# Mutations at a nanobody's interface with ribosomal protein uL10

The nanobody covered a largely nonpolar surface on large ribosomal subunit protein uL10 of *Zymomonas mobilis*, formed by a short helix, an adjoining strand and nearby loops, with acidic residues around its edge. All structures and binding effects described here were computed, and none was measured.

Target sequence: MERAQKVELVAGLKSAFAEAGVIVVTRNLGLTVAQSTVLRSKMREAGASFKVAKNKLTRIAVEGTPQAPLSDLLTGPTAIATSADPVAAAKVAVEFAKTNKKLEIVGAVMGTTLLDIAGVQALAELPSLDELRGKIVGLISAPATKIAQTIQAPAGQLARVFGAYAAKDAA

Starting nanobody (VHH) sequence: QLQLVESGGGLVQAGGSMRLSCAASRNLDYAYAGWHRQAPGKQRELVAKIVDGTPDAADSVKGRFTISRDNTKNTVYLQMNSLKVEDTAVYYCAAIPGRPLPLYWGQGTQVTVSS

Folding the sequences together gives this model.
């Protein structure tokens, strides 16, 4: 790869990382082409991007940035999932890895915070921003009686998330 | 600004029991609360979690370890029974209060299981 091509690839990585709410690092332990295609499709559906990049170029891209801790995760043949919503990329990666042991989750960076596999798994347990927006839109669009019936159980969980945004009574 | 302080670790004989405590500096409803551990030379791994009030334990410790929460004391517990030598690790408390999803860790408490 020519030096000019490497500079362009690094610039592209820097741009992607600047827009990312999370950068998830995975390792391909033997995915088939079909399995990789499914993973990329699921990532795209969730608003995430999935890219293979050489670890050396990725290290250059994060050097001197808030995401510098990412370098600690870049061992072996890695691929990178990014999304603006920190939950989206993590959720797809964790769910895919549950059914396919050929995808290994190494960790992630969220802001300046390094997450190990346990942190990524914890993050994936939370509702994504799109899932929260869908629940809120459903509540606004439904008649008041329907909304009460729809959210009765588990209304506490929805109220807690919404309350942290707007009011203290949801705490 | 959330502070998590683990306690209750120490030396215990195999087959014994121990309870870890994680005191939080604020009374919060956590989206995530969990116990994780790191054995020498190993990566930190999940032991047990509470997600939106639902507790669960990792397969490797299921049936032996129980996570619980006392909101009146702002404390998360890990009850560890039937301890094995391979449970020897530094145990860390973790919490995510809610969005924007800050993840907080405690300082860790050593658990050593002797045969």
């Amino acid at each position: 790869m020519e030096r000019a091509q490497k500079v362009e690839l690094v610039a592209g990585l820097k741009s992607a990382f600047a827009e990312a709410g999370v950068i998830v690092v995975t390792r391909n332990l033997g995915l088939t082409v079909a399995q990789s295609t499914v993973l990329r499709s699921k990532m795209r559906e969730a608003g995430a991007s999935f890219k293979v990049a050489k670890n050396k170029l990725t290290r250059i891209a994060v050097e001197g940035t808030p995401q510098a801790p990412l370098s600690d995760l870049l061992t072996g043949p890695t691929a990178i999932a990014t999304s603006a919503d920190p939950v989206a990329a993590a959720k797809v990666a964790v769910e895919f890895a549950k059914t396919n042991k050929k995808l290994e989750i190494v960790g992630a960076v969220m802001g300046t915070t390094l997450l190990d596999i346990a942190g990524v798994q914890a993050l994936a347990e939370l509702p994504s921003l799109d899932e929260l927006r869908g629940k809120i839109v459903g509540l606004i669009s439904a008649p008041a009686t329907k909304i009460a019936q729809t959210i009765q159980a588990p209304a506490g969980q929805l109220a807690r998330v919404f309350g942290a945004y707007a009011a203290k009574d949801a705490a | 600004q959330l502070q998590l302080v683990e306690s209750g670790g120490g030396l215990v004989q195999a087959g014994g029991s121990m309870r870890l405590s994680c005191a939080a500096s604020r009374n919060l409803d956590y989206a995530y609360a969990g116990w994780h551990r790191q054995a020498p030379g190993k990566q930190r791994e999940l032991v047990a979690k509470i997600v939106d009030g639902t507790p669960d334990a990792a397969d490797s410790v299921k049936g032996r370890f129980t996570i619980s929460r006392d909101n009146t004391k702002n404390t998360v517990y890990l009850q560890m029974n039937s301890l094995k030598v391979e449970d020897t690790a530094v145990y860390y408390c973790a919490a995510i209060p809610g969005r924007p999803l800050p993840l907080y860790w405690g300082q860790g408490t050593q658990v050593t299981v002797s045969s």

Numbering is sequential along each chain and follows no antibody scheme. In the starting model, the binder's Arg44, Lys49 and Arg99 formed salt bridges with target Asp116, Glu125 and Asp85, respectively. Its CDR3 residues Ile96, Leu101 and Leu103 covered the nonpolar area between them. Each variant was compared with the parent sequence, meaning the best design at that point.

## Gly98→Ser/Leu103→Phe

Predicted engagement of the target by the Gly98→Ser/Leu103→Phe variant intensified greatly. In CDR3, Phe103 kept the leucine's contacts with target Leu115 and Gly119 and also reached Ala122, while position 98 had no consistent partner. The pose shifted, bringing binder Ala31 against target Leu126 and binder Arg99 against target Leu129. An aromatic ring may cover the helix's small side chains more fully, although neither mutation was tested alone. Both were carried forward.

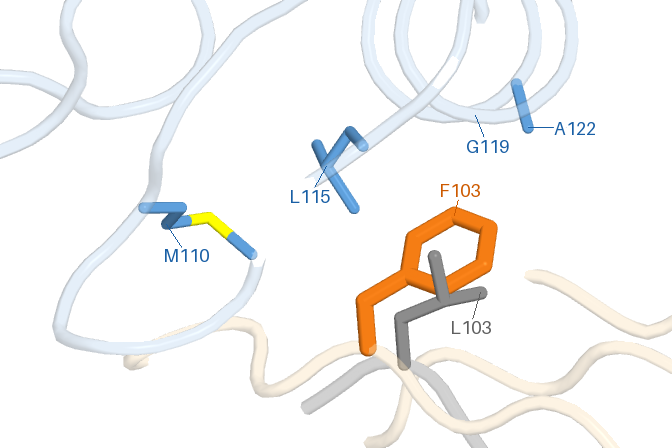
Leu103→Phe beside target Leu115, Gly119 and Ala122, with the old side chain in gray, the new one in orange and target residues in blue. Here and below, any dashes link polar atoms that lie close in one sampled model; some don't hold up in repeat predictions, and the text doesn't count them.

## Arg99→Leu/Phe103→Leu

Grafting Arg99→Leu/Phe103→Leu onto the parent sequence sharply loosened its modelled grip. Arg99 had paired with target Asp85, hydrogen-bonded to the Pro127 backbone and rested on Leu129, while binder Phe103 had covered the helix. The variant could not be placed reliably, so the cause remained uncertain. The parent sequence was retained.

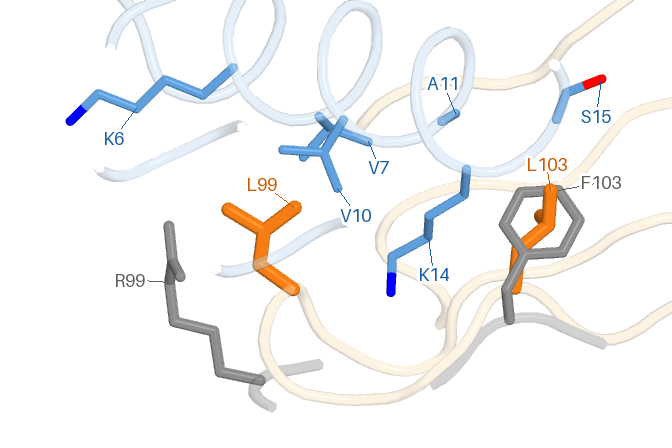
Arg99→Leu/Phe103→Leu near target Val7, Val10 and Lys14, with the old binder overlaid on the new pose.

## Tyr32→Trp/Lys49→Arg/Pro102→Glu/Phe103→Gln

The computed affinity of the Tyr32→Trp/Lys49→Arg/Pro102→Glu/Phe103→Gln variant came out far behind that of the parent sequence. Tyr32 in CDR1 had touched target Ala122 and Glu125, Lys49 in CDR2 had paired with that glutamate, and Pro102 had only grazed target Met110. No dependable pose emerged. Polar glutamine may have suited the nonpolar site of Phe103 poorly, but the four effects were inseparable, and all were discarded.

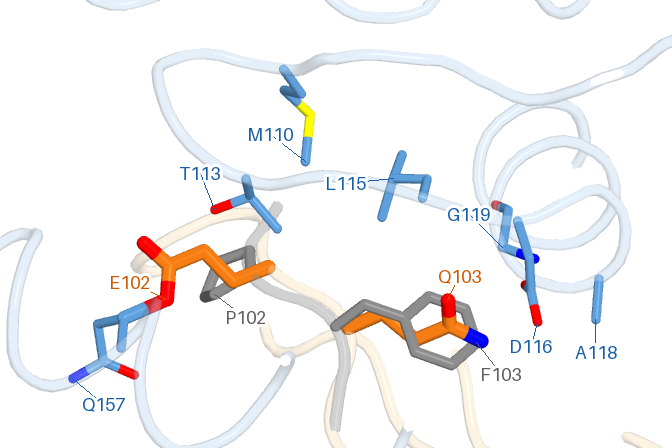
Phe103→Gln and Pro102→Glu near target Met110, Leu115 and Asp116, with the old binder overlaid on the new pose.

## Asp52→Glu/Arg99→Leu/Pro102→Gln/Phe103→Leu

Predicted binding after Asp52→Glu/Arg99→Leu/Pro102→Gln/Phe103→Leu remained comparable. In a shifted pose, Leu99 exchanged the arginine's contacts for target Gly163, Leu103 lost target Ala122, and Gln102 stayed peripheral. Glu52 in CDR2 gained a salt bridge with target Lys135 and a hydrogen bond to Gln157, while binder Asp29 and Ser98 bonded to the backbone of target Gly156. These contacts may have compensated for the two leucines, which had fared badly as a pair. The parent sequence stood.

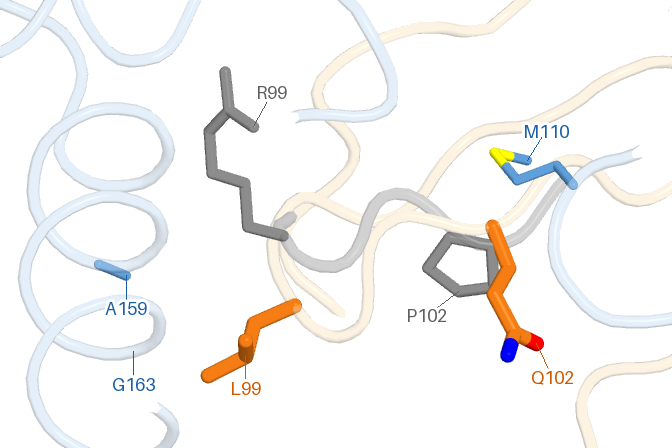
Arg99→Leu and Pro102→Gln near target Met110, Ala159 and Gly163, with the old binder overlaid on the new pose.

## Pro55→Ile/Leu101→Tyr

With Pro55→Ile/Leu101→Tyr swapped in, the nanobody ended up a stronger predicted binder. Tyr101 preserved the leucine's contacts with target Pro86 and Leu126, added Val87 and Pro127, and hydrogen-bonded to the Pro127 backbone. Tyrosine plausibly suited a nonpolar site bordered by exposed backbone. Position 55 in CDR2 made no lasting contact, although an indirect contribution was possible. Both mutations were carried forward.

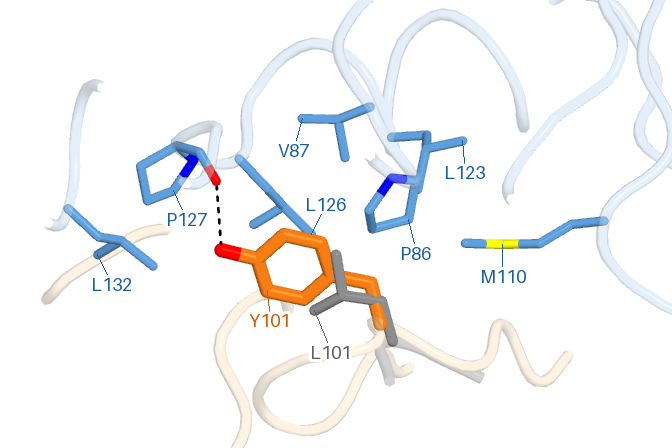
Leu101→Tyr among target Pro86, Val87, Leu126 and Pro127.

## Asp52→Leu/Pro102→Arg

Once Asp52→Leu/Pro102→Arg was in the sequence, expected affinity was lower. Asp52, which paired with target Lys135 in the current parent model, gave way to a leucine touching target Pro127. Arg102 hydrogen-bonded to target Thr112. Meanwhile, binder Arg99 lost target Asp85 and Pro86 and approached the like-charged Arg133, a change that may have outweighed the gains. The variant was set aside.

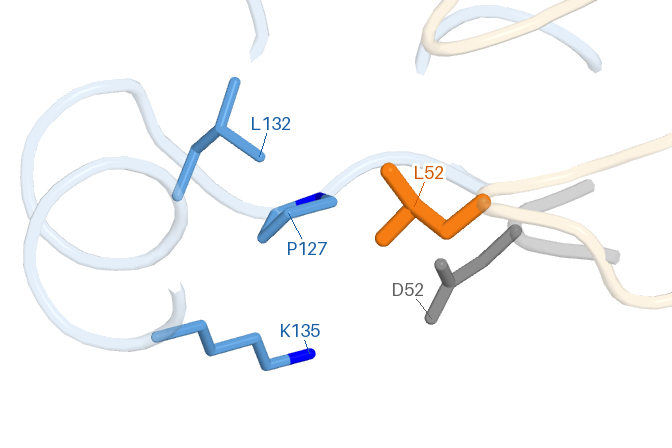
Asp52→Leu beside target Pro127, Leu132 and Lys135.

## Tyr30→Phe/Asp52→Leu/Pro97→Glu/Arg99→Tyr

Modelled engagement by the Tyr30→Phe/Asp52→Leu/Pro97→Glu/Arg99→Tyr variant intensified. Leu52 traded the salt bridge with target Lys135 for packing against Leu126 and Pro127. Tyr99 lost the arginine's polar bonds but still lay against target Pro86, Leu129 and Leu132. Binder Ile96 gained target Ala122 and binder Trp105 gained target Gly119, whereas positions 30 and 97 had no stable partners. Broader nonpolar packing apparently offset the lost salt bridges, though no single mutation could be credited. All four entered the parent sequence.

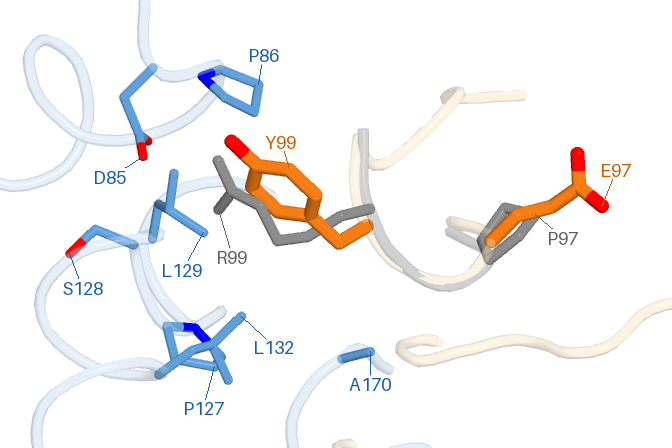
Arg99→Tyr and Pro97→Glu with target Asp85, Pro86, Leu129 and Leu132.

## Tyr32→Trp/Pro100→Tyr/Tyr101→Thr/Phe103→Gln

Introducing Tyr32→Trp/Pro100→Tyr/Tyr101→Thr/Phe103→Gln greatly loosened the predicted grip. Tyr32 had rested on target Ala122, and Pro100 had only brushed target Pro86 and Met110. The rings of Tyr101 and Phe103 had covered much of the site, so smaller polar replacements probably removed important packing. The new pose was too uncertain to confirm this, and the variant was dropped.

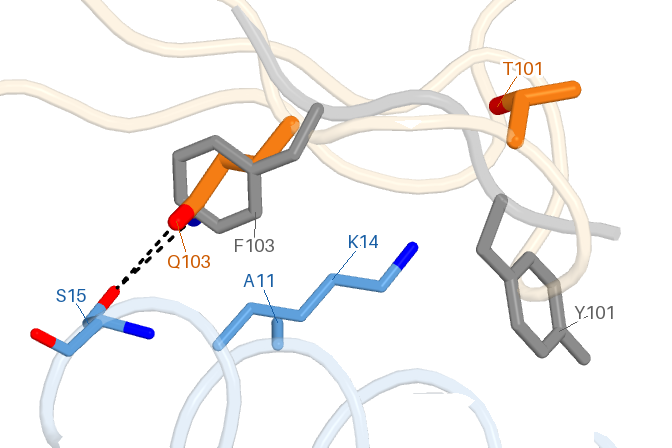
Tyr101→Thr and Phe103→Gln near target Ala11, Lys14 and Ser15, with the old binder overlaid on the new pose.

## Ala33→Leu/Leu52→Asp/Pro100→Glu/Tyr101→Leu

Set against the parent sequence, the Ala33→Leu/Leu52→Asp/Pro100→Glu/Tyr101→Leu variant came out behind in computed affinity. Asp52 recovered target Lys135, but Leu101 lacked the tyrosine's contacts with target Val87 and Pro127, including the hydrogen bond. Binder Leu33 and Glu100 found no steady partners. The pose shifted, and Tyr99 left target Pro86 and Leu129. New contacts from binder Asp29 to target residues 154–156 apparently did not compensate, and nothing was kept.

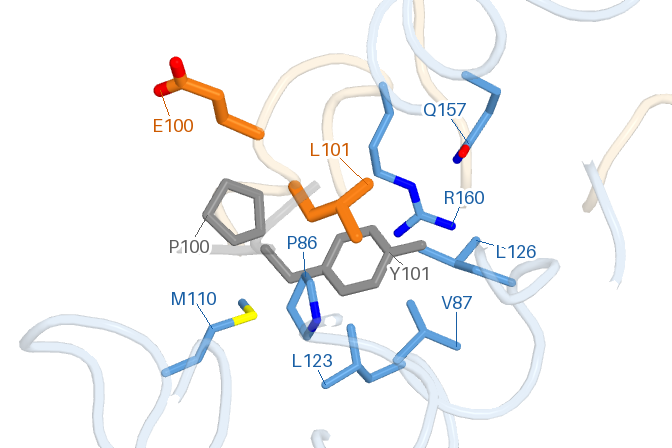
Tyr101→Leu and Pro100→Glu with target Pro86, Val87, Leu126 and Arg160.

## Ile96→Arg/Tyr99→Asn

Predicted binding after Ile96→Arg/Tyr99→Asn deteriorated severely. Ile96 had sat on target Ala122, Leu123 and Leu126, and Tyr99 on target Pro86, Leu129 and Leu132. No trustworthy pose was obtained, but burying a charge and a small amide on these nonpolar patches would plausibly be costly. Both mutations were rejected.

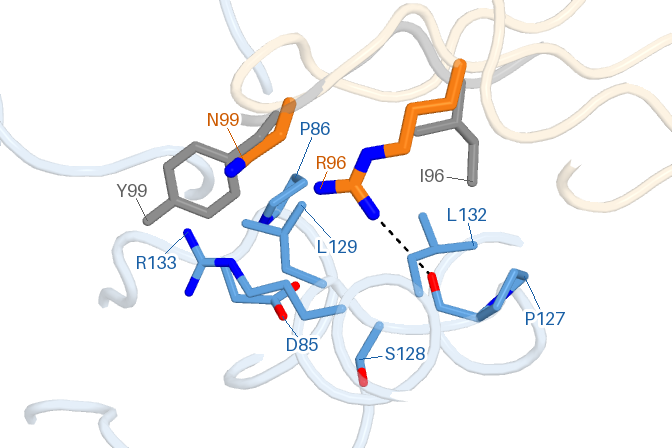
Ile96→Arg/Tyr99→Asn near target Asp85, Pro86 and Leu129, with the old binder overlaid on the new pose.

## Tyr32→Arg/Leu52→Glu/Tyr101→Ile/Phe103→Leu

Swapping in Tyr32→Arg/Leu52→Glu/Tyr101→Ile/Phe103→Leu produced a much weaker predicted binder. Charges replaced side chains that had touched target Ala122, Leu126 and Pro127, and CDR3 lost two rings along with the hydroxyl of Tyr101. Either change might have been responsible, since the model gave no reliable placement. The parent sequence was unchanged.

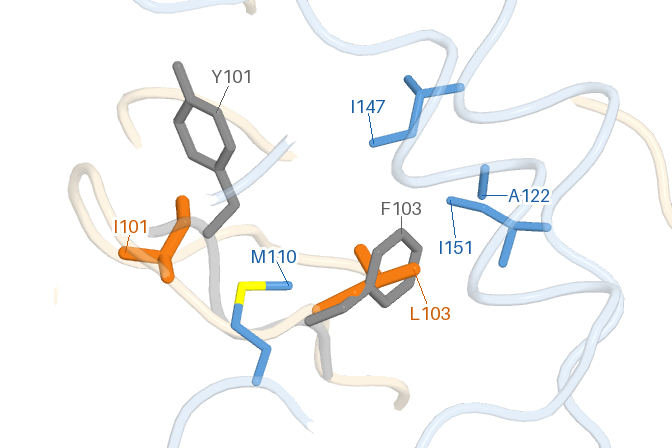
Tyr101→Ile and Phe103→Leu near target Met110, Ala122, Ile147 and Ile151, with the old binder overlaid on the new pose.

## Tyr101→Arg/Pro102→Gln

With Tyr101→Arg/Pro102→Gln in place, expected affinity was lower. Arg101 kept the hydrogen bond to the target's Pro127 backbone and contact with Pro86 and Leu126, but no longer packed against Val87 or Pro127. Gln102, like proline, merely skimmed target Met110. Binder Ile96 and Tyr99 also lost some packing, although Tyr99 gained hydrogen bonds to the target's C terminus. The hydrogen bond at position 101 thus seemed insufficient without the ring, and the variant was not adopted.

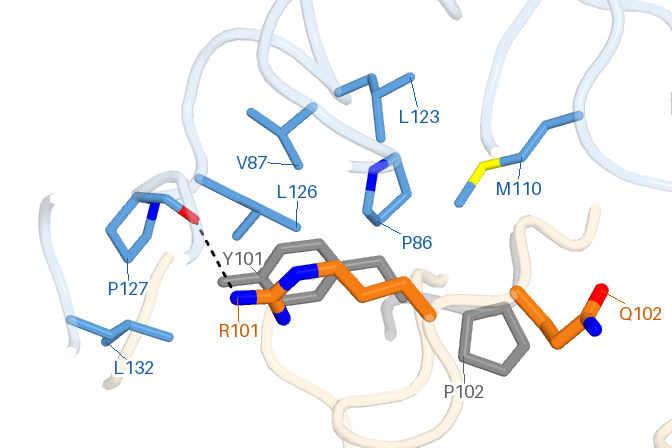
Tyr101→Arg/Pro102→Gln with target Pro86, Val87, Met110 and Pro127.

## Leu52→Tyr/Ser98→Ala/Tyr101→Ile/Pro102→Gln

Computed engagement by the Leu52→Tyr/Ser98→Ala/Tyr101→Ile/Pro102→Gln variant waned sharply. Ile101 touched target Pro86, Val87 and Met110 but lost Leu126 and Pro127, while Tyr52 kept only target Pro127. Binder Ala98 and Gln102 made little or no contact. In the shifted pose, binder Ala31 also left target Leu126. Uncovering that leucine may have outweighed new backbone hydrogen bonds from binder Tyr99. The parent sequence was retained.

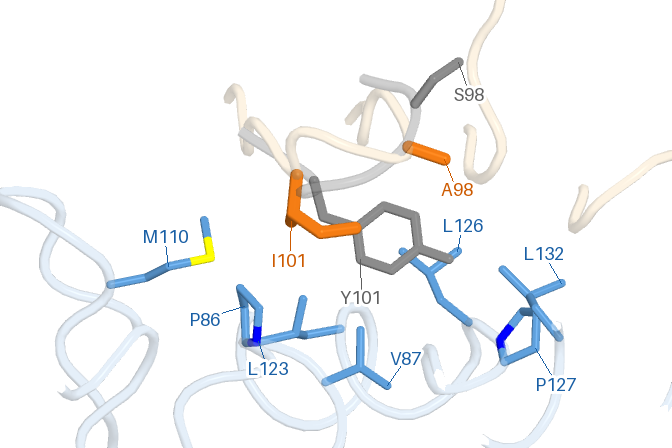
Tyr101→Ile and Ser98→Ala with target Pro86, Val87, Met110 and Leu126.

## Leu28→Ser/Tyr99→Gly/Tyr101→Ile/Phe103→Leu

Grafting on Leu28→Ser/Tyr99→Gly/Tyr101→Ile/Phe103→Leu drastically loosened the modelled grip. Leu28 in CDR1 had made no regular contact, but the three CDR3 rings had spanned the site, from target Leu115 to Pro86 and Leu132. Their joint removal was the likely cause, although the resulting pose was too doubtful to interpret. The variant was discarded.

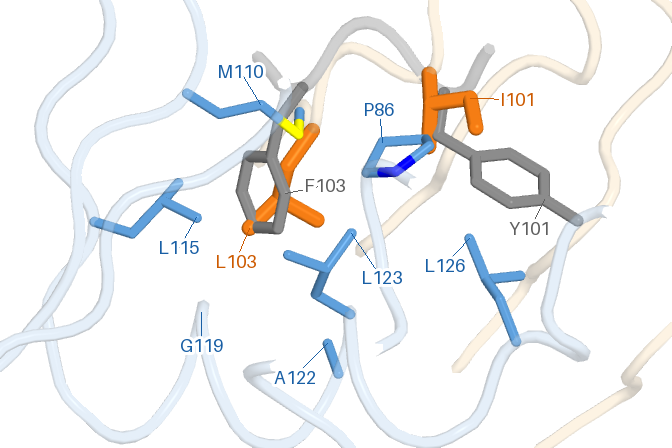
Tyr101→Ile and Phe103→Leu with target Pro86, Leu115, Ala122 and Leu126.

## Ala31→Thr/Leu52→Trp

The predicted affinity of the Ala31→Thr/Leu52→Trp variant fell far behind that of the parent sequence. Both original residues had touched target Leu126. The binder adopted a different pose, with Thr31 on target Pro127 and Trp52 against target Leu132, Lys135, Ile151 and Val161. The larger side chains may not have fitted the original arrangement, and neither was kept.

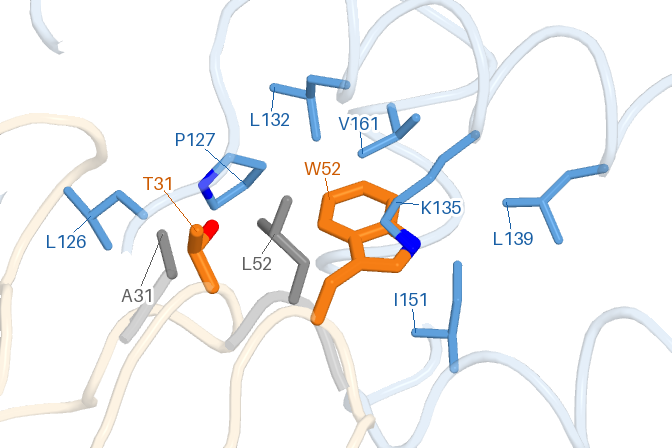
Leu52→Trp and Ala31→Thr near target Pro127, Leu132, Lys135 and Ile151, with the old binder overlaid on the new pose.

## Ala31→Phe/Lys49→Arg

Computed binding after Ala31→Phe/Lys49→Arg deteriorated greatly. Ala31 had lain against target Leu126, and Lys49 had paired with target Glu125. Phenylalanine may have crowded the interface, or arginine may have preserved the charge with unsuitable geometry. No credible pose distinguished these possibilities, and the parent sequence stood.

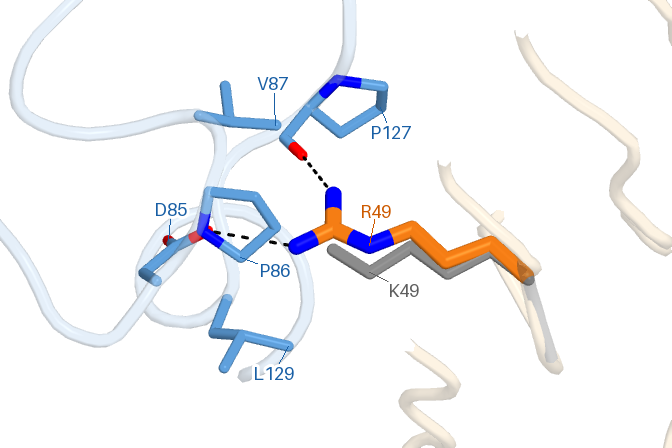
Lys49→Arg near target Asp85, Pro86 and Pro127, with the old binder overlaid on the new pose.

## The resulting design

The best design carried Tyr30→Phe/Asp52→Leu/Pro55→Ile/Pro97→Glu/Gly98→Ser/Arg99→Tyr/Leu101→Tyr/Leu103→Phe. Its interface was modelled with confidence, and its predicted binding far exceeded that of the starting nanobody.

Final sequence: QLQLVESGGGLVQAGGSMRLSCAASRNLDFAYAGWHRQAPGKQRELVAKIVLGTIDAADSVKGRFTISRDNTKNTVYLQMNSLKVEDTAVYYCAAIESYPYPFYWGQGTQVTVSS

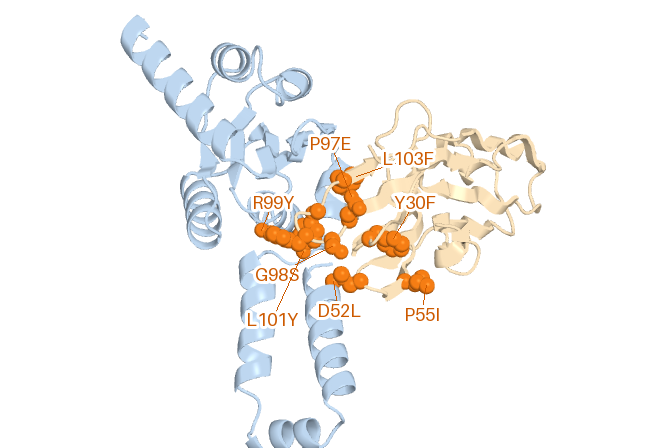
The whole final complex, with the target in pale blue, the binder in pale orange and side chains that differ from the start as orange spheres.

## What this surface favored in a binder

The predictions favored a nonpolar, aromatic CDR3. Ile96 covered target Ala122, Leu123 and Leu126, and Tyr99 covered target Pro86, Leu129 and Leu132, where arginine was also accommodated. Tyr101 combined ring packing with a hydrogen bond to the target's Pro127 backbone, and Phe103 lay across target Leu115, Gly119 and Ala122. Around this core, a small Ala31 and a medium-sized Leu52 met target Leu126, while Tyr32 and framework Trp105 rested on the helix. At the edges, the binder's positive Arg44 and Lys49 paired with target Asp116 and Glu125.

The predictions disfavored added bulk at binder positions 31 and 32, aromatic residues at 52, arginine at 49 or 96, and loss of the CDR3 rings. Every variant that replaced Tyr101 fared worse, and loss of Phe103 was tolerated only in a shifted pose with new contacts elsewhere. Because mutations always came in groups, these preferences remained inferences, but together they favored keeping the nonpolar center covered and the charges at its rim.